# Mutating a minibinder against a family 19 glycoside hydrolase

The target was a glycoside hydrolase family 19 protein from Betaproteobacteria.

Target sequence: MQLTVEQLCAATGAKPANAALYLAHINSLKDKYAADTAARLAAFLGQVAHESGRFSAVEENLRYSAEALCRVWPSRFHNGDARQLLNGRRPAADFANKPQAIANYVYANRGGNGPENSGEGWKYRGRGLIQTTLKNNYAQTGIALGLDLINTPELLLQPVHAVQSALYYWQSRGCQYLADANDLLTLSRRINGGTNGLAERIELTNRARAVFGLAPISSEKLS

Starting binder: MLTEEEIMERRFEEMYRKAKENGFDLDKMSRQELIHLVLNDGEDIGLEEFFPLFDFIFNFDDFA

In silico complex, binder last:
């Protein structure tokens, strides 16, 4: 199966300009990574479209307000409230709207990253259609793709590598078998770690299935 | 005998239940928000027994 740009837009809701960036790479790589049936491809596109904002975003947005920092990382930031001046918290106001400083703090000493002052939190922030995050993940993805992602992590912003890393992730997690079973709940947990956006992931998957001539997957099967 | 998928599904259900008991509704978190929670608060909210699941999904190689 080879998609047209019109089919990819219809299947994912992506704007034509965004779909055009990834179309050729999806067509050339999907069969290598077990997104090689209409059902598998529809499930893959449903998940990726959700994760990437319909192919509009391939980089983590770390530009948080002070309020958002306290909400997202309640153990790492405080707002000056005396009840939140617990050990180890930093003033959110010192980090607000500073994505590099935020990343270096919240990703420090995790997943192979060095300490805050290493800059590795920012260096190995989320990139790609499924947000490859942290040094060890970049290293393993780089080995699989034949890229030096440790020294040149920004390569994951290139459309070909964004597609290939998402397909590598898909295959490496056995997502093809979950797609074969129409198990969108488990698939969503496998990609997201939970069921956030499950209704949209089902809708996007069924949108792609309709474009490919497949019957929709019932939401009743998913509980 | 449970399949690998059935075992993983049961582990997820246990994780969601335990997180919710500790005040965290994981179903309302985006992928990146869940990553942030696990990396920064996972031990404090009692999710450490599920760290191998997170390592498998997110490829952190951090909770061996």
């Amino acid at each position: 199966m080879q998609l047209t740009v019109e089919q990819l837009c219809a299947a994912t809701g992506a704007k034509p300009a965004n779909a055009a960036l990834y179309l050729a790479h999806i067509n050339s790589l999907k069969d290598k990574y077990a997104a090689d049936t209409a059902a598998r491809l529809a499930a893959f596109l449903g998940q990726v479209a959700h994760e990437s904002g319909r192919f509009s975003a391939v980089e983590e947005n770390l530009r948080y307000s002070a309020e958002a920092l306290c909400r997202v990382w309640p153990s790492r930031f405080h707002n000056g409230d005396a009840r939140q001046l617990l050990n180890g918290r930093r003033p959110a106001a010192d980090f607000a709207n500073k994505p590099q400083a935020i990343a270096n703090y919240v990703y420090a000493n995790r997943g192979g990253n060095g300490p805050e002052n290493s800059g590795e939190g920012w260096k190995y922030r989320g990139r790609g259609l499924i947000q490859t995050t942290l040094k060890n993940n970049y290293a393993q993805t780089g080995i699989a793709l034949g890229l030096d992602l440790i020294n040149t992590p920004e390569l994951l912003l290139q459309p070909v590598h964004a597609v290939q890393s998402a397909l590598y992730y898909w295959q490496s997690r056995g997502c093809q078998y979950l797609a074969d079973a129409n198990d969108l709940l488990t698939l969503s947990r496998r990609i997201n770690g939970g069921t956030n956006g499950l209704a949209e992931r089902i809708e996007l998957t069924n949108r792609a299935r309709a474009v490919f001539g497949l019957a929709p997957i019932s939401s009743e099967k998913l509980s | 005998m449970l399949t690998e998928e059935e075992i993983m599904e049961r582990r997820f259900e246990e994780m969601y239940r335990k997180a919710k008991e500790n005040g965290f509704d994981l179903d309302k978190m985006s992928r990146q928000e869940l990553i942030h929670l696990v990396l920064n608060d996972g031990e404090d909210i009692g999710l450490e027994e599920f760290f191998p699941l997170f390592d498998f999904i997110f490829n952190f190689d951090d909770f061996a």

All structures and outcomes here are computed predictions, untested by experiment.

Step 1. The binder mutations N40H/F60L were predicted to weaken binding. H40, in helix 2, kept the hydrogen bond to target R76 and added contact with target V106. The loop residue F60 had rested against target L134 and hydrogen-bonded through its backbone to target N136. The smaller leucine only grazed them, a plausible source of the loss.

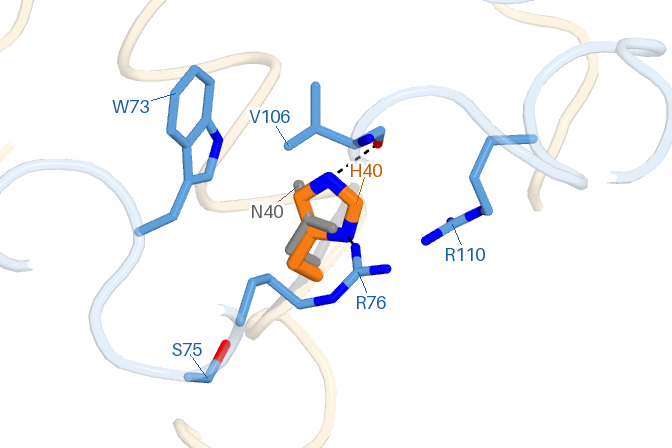
N40H near target W73, R76 and V106, with the old side chain gray, the new one orange and target residues blue. Here and below, any dashes link polar atoms that lie close in one sampled model; the text follows the consensus of the predictions, so the two can differ.

Step 2. M8Y/Q32W ranked far lower than the baseline. M8, in helix 1, had lain against target R190, and Q32, in helix 2, had hydrogen-bonded to target E60 and Y107. The variant could not be placed reliably, so crowding by the aromatic rings remained conjecture.

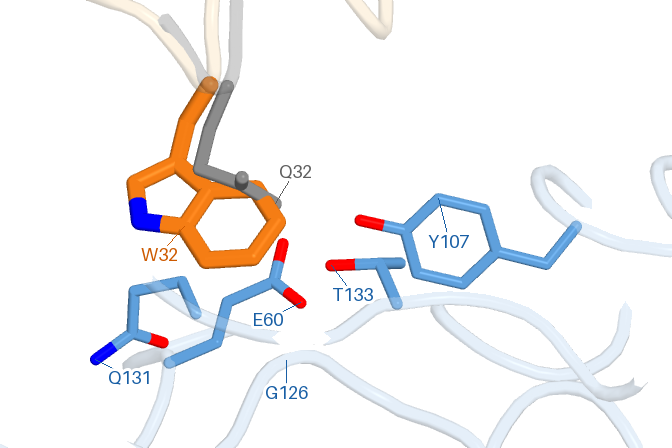
Q32W with target E60, Y107, Q131 and T133.

Step 3. With F56Y/I57V, predicted affinity decreased sharply. These helix 3 residues had made backbone hydrogen bonds to target R173 and Y169 and side-chain contacts with target R173 and R190. No dependable binding mode emerged to explain why such conservative changes cost so much.

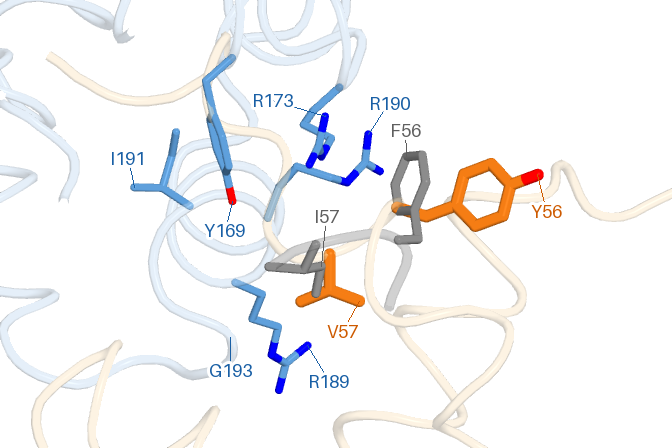
F56Y/I57V, laid onto the earlier design's pose, near target Y169, R173 and R190.

Step 4. Y16R/Q32I was predicted to bind worse, and its placement was uncertain. Y16, in helix 1, had leaned on target R189 and G194 and hydrogen-bonded to the target G193 backbone. Arginine might be repelled by R189, while isoleucine cannot reproduce the side-chain hydrogen bonds of Q32.

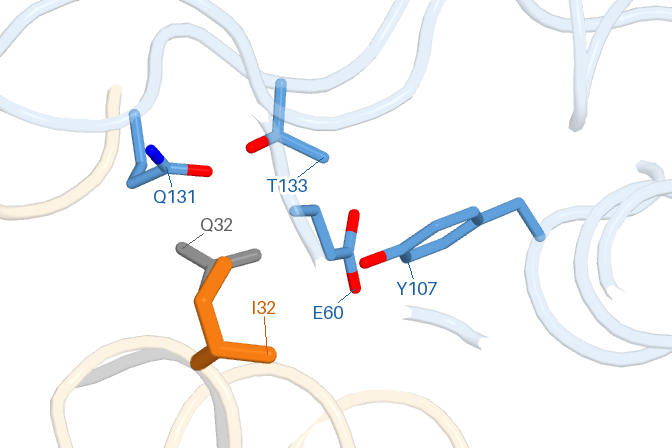
Q32I with target E60, Y107, Q131 and T133.

Step 5. L34V/D41E, both in helix 2, ranked higher and became the baseline. D41 had hydrogen-bonded to target S75. The longer glutamate kept that bond, reached the S75 backbone and lay along target W73 and P74. This reach may have outweighed the looser contact of V34 with target G193.

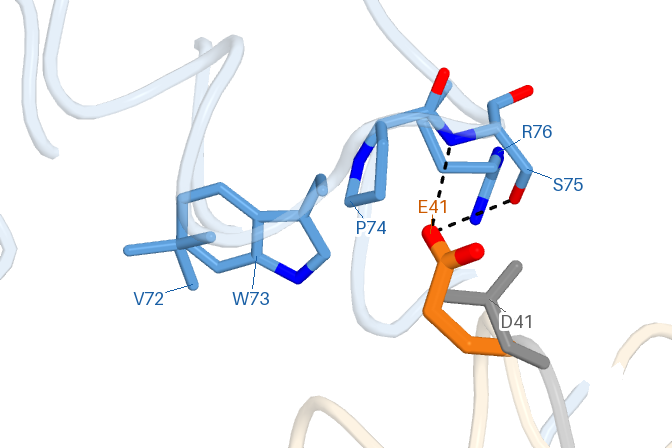
D41E beside target W73, P74 and S75.

Step 6. Predicted affinity decreased with the loop mutations K28S/D62H. Position 28 scarcely met the target with either residue. H62 stayed against target R110 and G111 but lost the aspartate's salt bridge to R110, suggesting that negative charge was useful here.

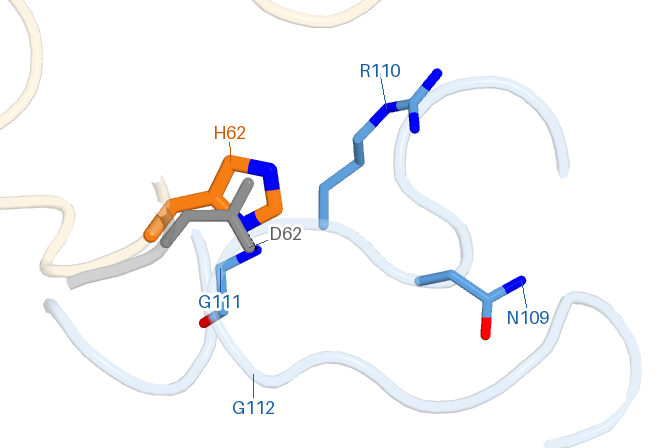
D62H beside target R110 and G111.

Step 7. H36N/N40F was predicted to bind much worse. In helix 2, H36 had hydrogen-bonded to target E60 and nestled against target W73 and Y107, while N40 had hydrogen-bonded to target R76. The mutations removed a ring from one site and a polar group from the other, but without a trustworthy pose neither could be blamed.

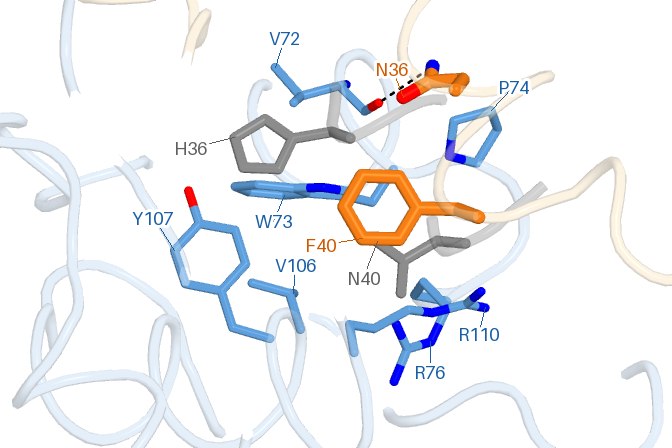
H36N/N40F among target W73, R76, V106 and Y107.

Step 8. D27S/R31K ranked lower. R31, in helix 2, had hydrogen-bonded to target Y169 and the backbones of target I130, Q131 and I191. Lysine kept only the I130 bond among these, probably because its amine cannot match the spread of donors on a guanidinium group. In the preceding loop, S27 also lost the aspartate's hydrogen bonds to target T195.

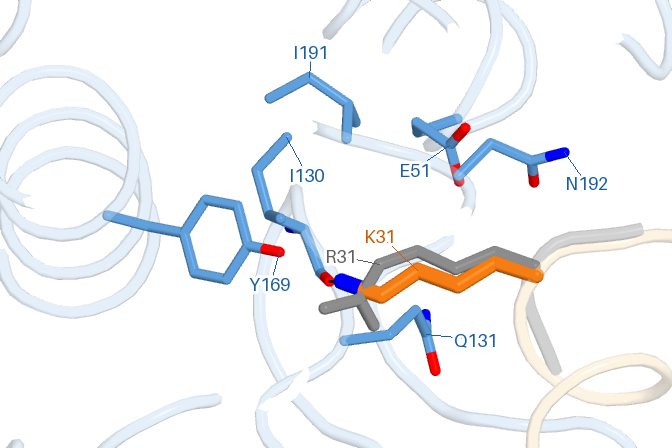
R31K among target E51, I130, Q131, Y169 and I191.

Step 9. F56V/D62H was predicted to weaken binding greatly. V56 retained the backbone bond to target R173 but lost the ring's contact with target R190, and H62 again gave up the salt bridge to target R110. The drop exceeded that in step 6, hinting that the small, branched valine added a cost.

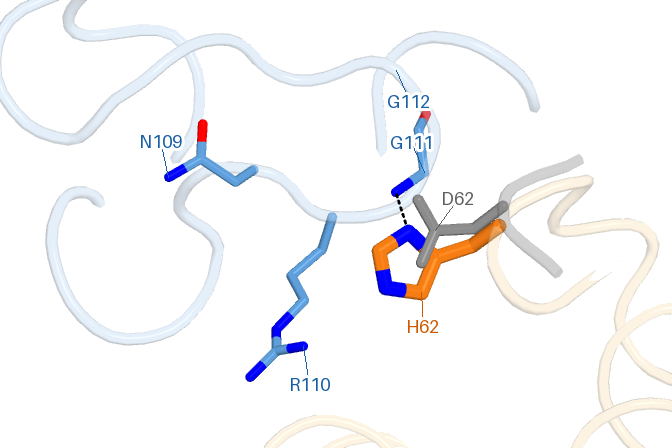
D62H with target N109, R110, G111 and G112.

Step 10. For E9L/L39Y, predicted affinity decreased steeply. E9, in helix 1, had been at the fringe of the interface, whereas L39, in helix 2, had fitted among target Y107, R110 and L134. Tyrosine may have been too large there, although the complex was too uncertain to show it.

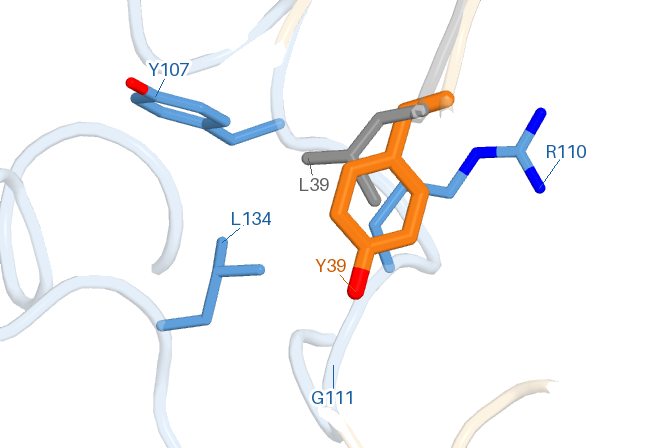
L39Y among target Y107, R110 and L134.

Step 11. F56L/F60L was predicted to bind worse. L56 no longer rested on target R190, and L60 only brushed target L134. The backbone bonds from binder positions 60 and 61 to target N136 also disappeared. Leucine apparently covered these surfaces less well than a broad aromatic ring.

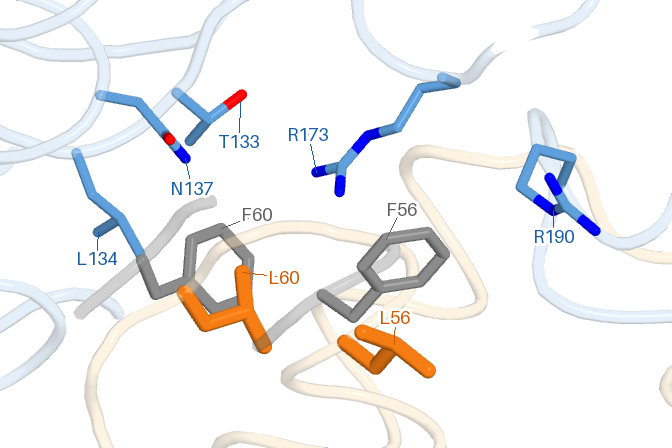
F56L/F60L near target L134, N137, R173 and R190.

Step 12. L37F/N59G was predicted to strengthen binding and was carried forward. Position 37, in helix 2, had no lasting target contact before or after, and G59 surrendered the asparagine's hydrogen bonds to target N137 and Q140. These contacts did not explain the gain. A small repositioning might have contributed, since binder V34 and F54 settled against target G193.

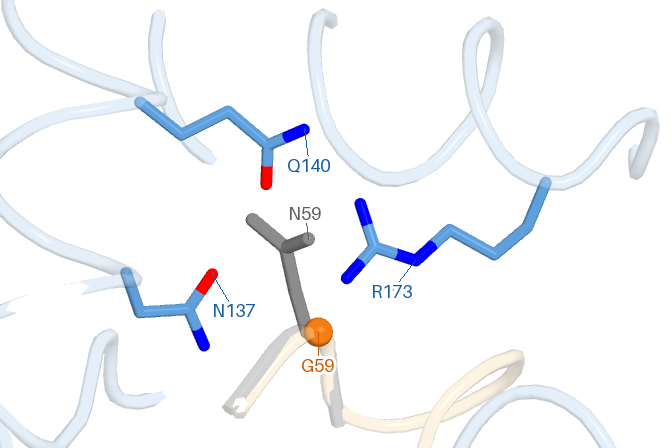
N59G near target N137, Q140 and R173.

Step 13. S30R/N40D ranked far lower. The loop position 30 remained only marginally in touch with target N192 and N196. D40 formed a salt bridge with target R76 but lost the asparagine's contacts with target W73, S75 and V106, and binder H36 lost its bond to target E60. This pair alone could not show which mutation was responsible.

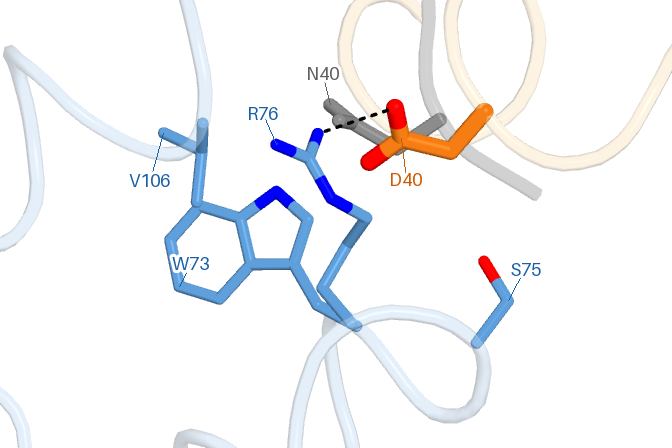
N40D with target W73, S75, R76 and V106.

Step 14. Predicted affinity decreased with S30R/I57V. R30 again gained no firm contact. V57 kept the backbone bonds to target Y169 and R173 but, being a methyl group shorter, no longer pressed on target R190. That gap could have mattered, though S30R had now appeared in two lower-ranked variants.

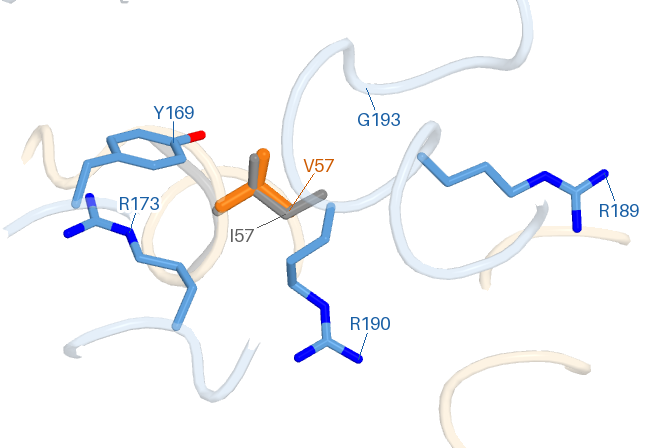
I57V near target Y169, R173 and R190.

Step 15. E5I/N40D was predicted to bind better and became the baseline. In helix 1, I5 abandoned the salt bridge to target R190, but binder E9 took it over, leaving target R189. D40 again traded several contacts for a salt bridge with target R76. Aspartate was thus acceptable in this setting, which cast further suspicion on S30R in step 13.

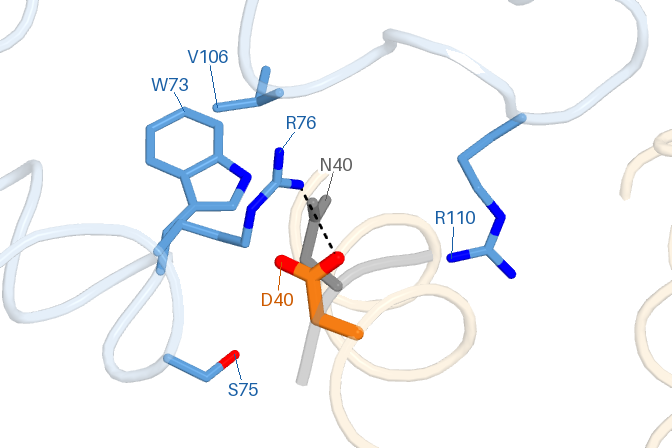
N40D near target W73, R76, V106 and R110.

Step 16. I5E/Q32R was predicted to bind far worse. E5 recovered its salt bridge to target R190, while binder E9 and F12 lost packing contacts. R32 formed a salt bridge with target E60 and hydrogen-bonded to target Y107, Q131 and T133. These favorable-looking contacts did not explain the loss; perhaps the site accommodated a larger, charged side chain poorly.

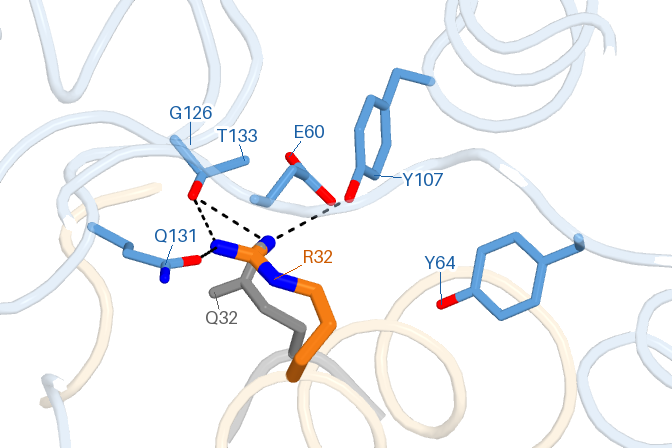
Q32R among target E60, Y107, Q131 and T133.

The best design was the baseline from step 15, carrying E5I/L34V/L37F/N40D/D41E/N59G. It ranked far higher than the starting binder, and its interface was predicted with confidence.

Final binder: MLTEIEIMERRFEEMYRKAKENGFDLDKMSRQEVIHFVLDEGEDIGLEEFFPLFDFIFGFDDFA

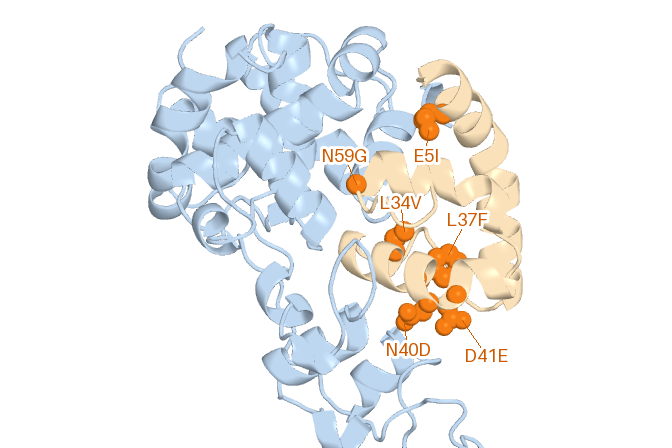
The final complex, with the target pale blue, the binder pale orange and side chains that differ from the start as orange spheres.

Because mutations came in pairs, the preferences at individual positions are inferences. In helix 2, the predictions favored arginine at 31 to bond with target backbone groups, and glutamine at 32 for target E60, Y107 and T133. They also favored histidine at 36 against target W73 and Y107, leucine at 39 beside target R110, and acidic residues at 40 and 41 facing target R76 and S75.

Elsewhere, the predictions favored keeping binder F56, I57 and F60 against target R173, R190 and L134, and binder D27 and D62 near target T195 and R110. Binder E9 and E13 paired with target R190 and R189, while position 59 could do without a side chain.

The predictions argued against smaller side chains at binder positions 56, 57 and 60, tyrosine at 39 or 56, lysine at 31, arginine at 30, histidine at 62, and bulky or nonpolar replacements for Q32. An added salt bridge did not by itself guarantee higher predicted affinity.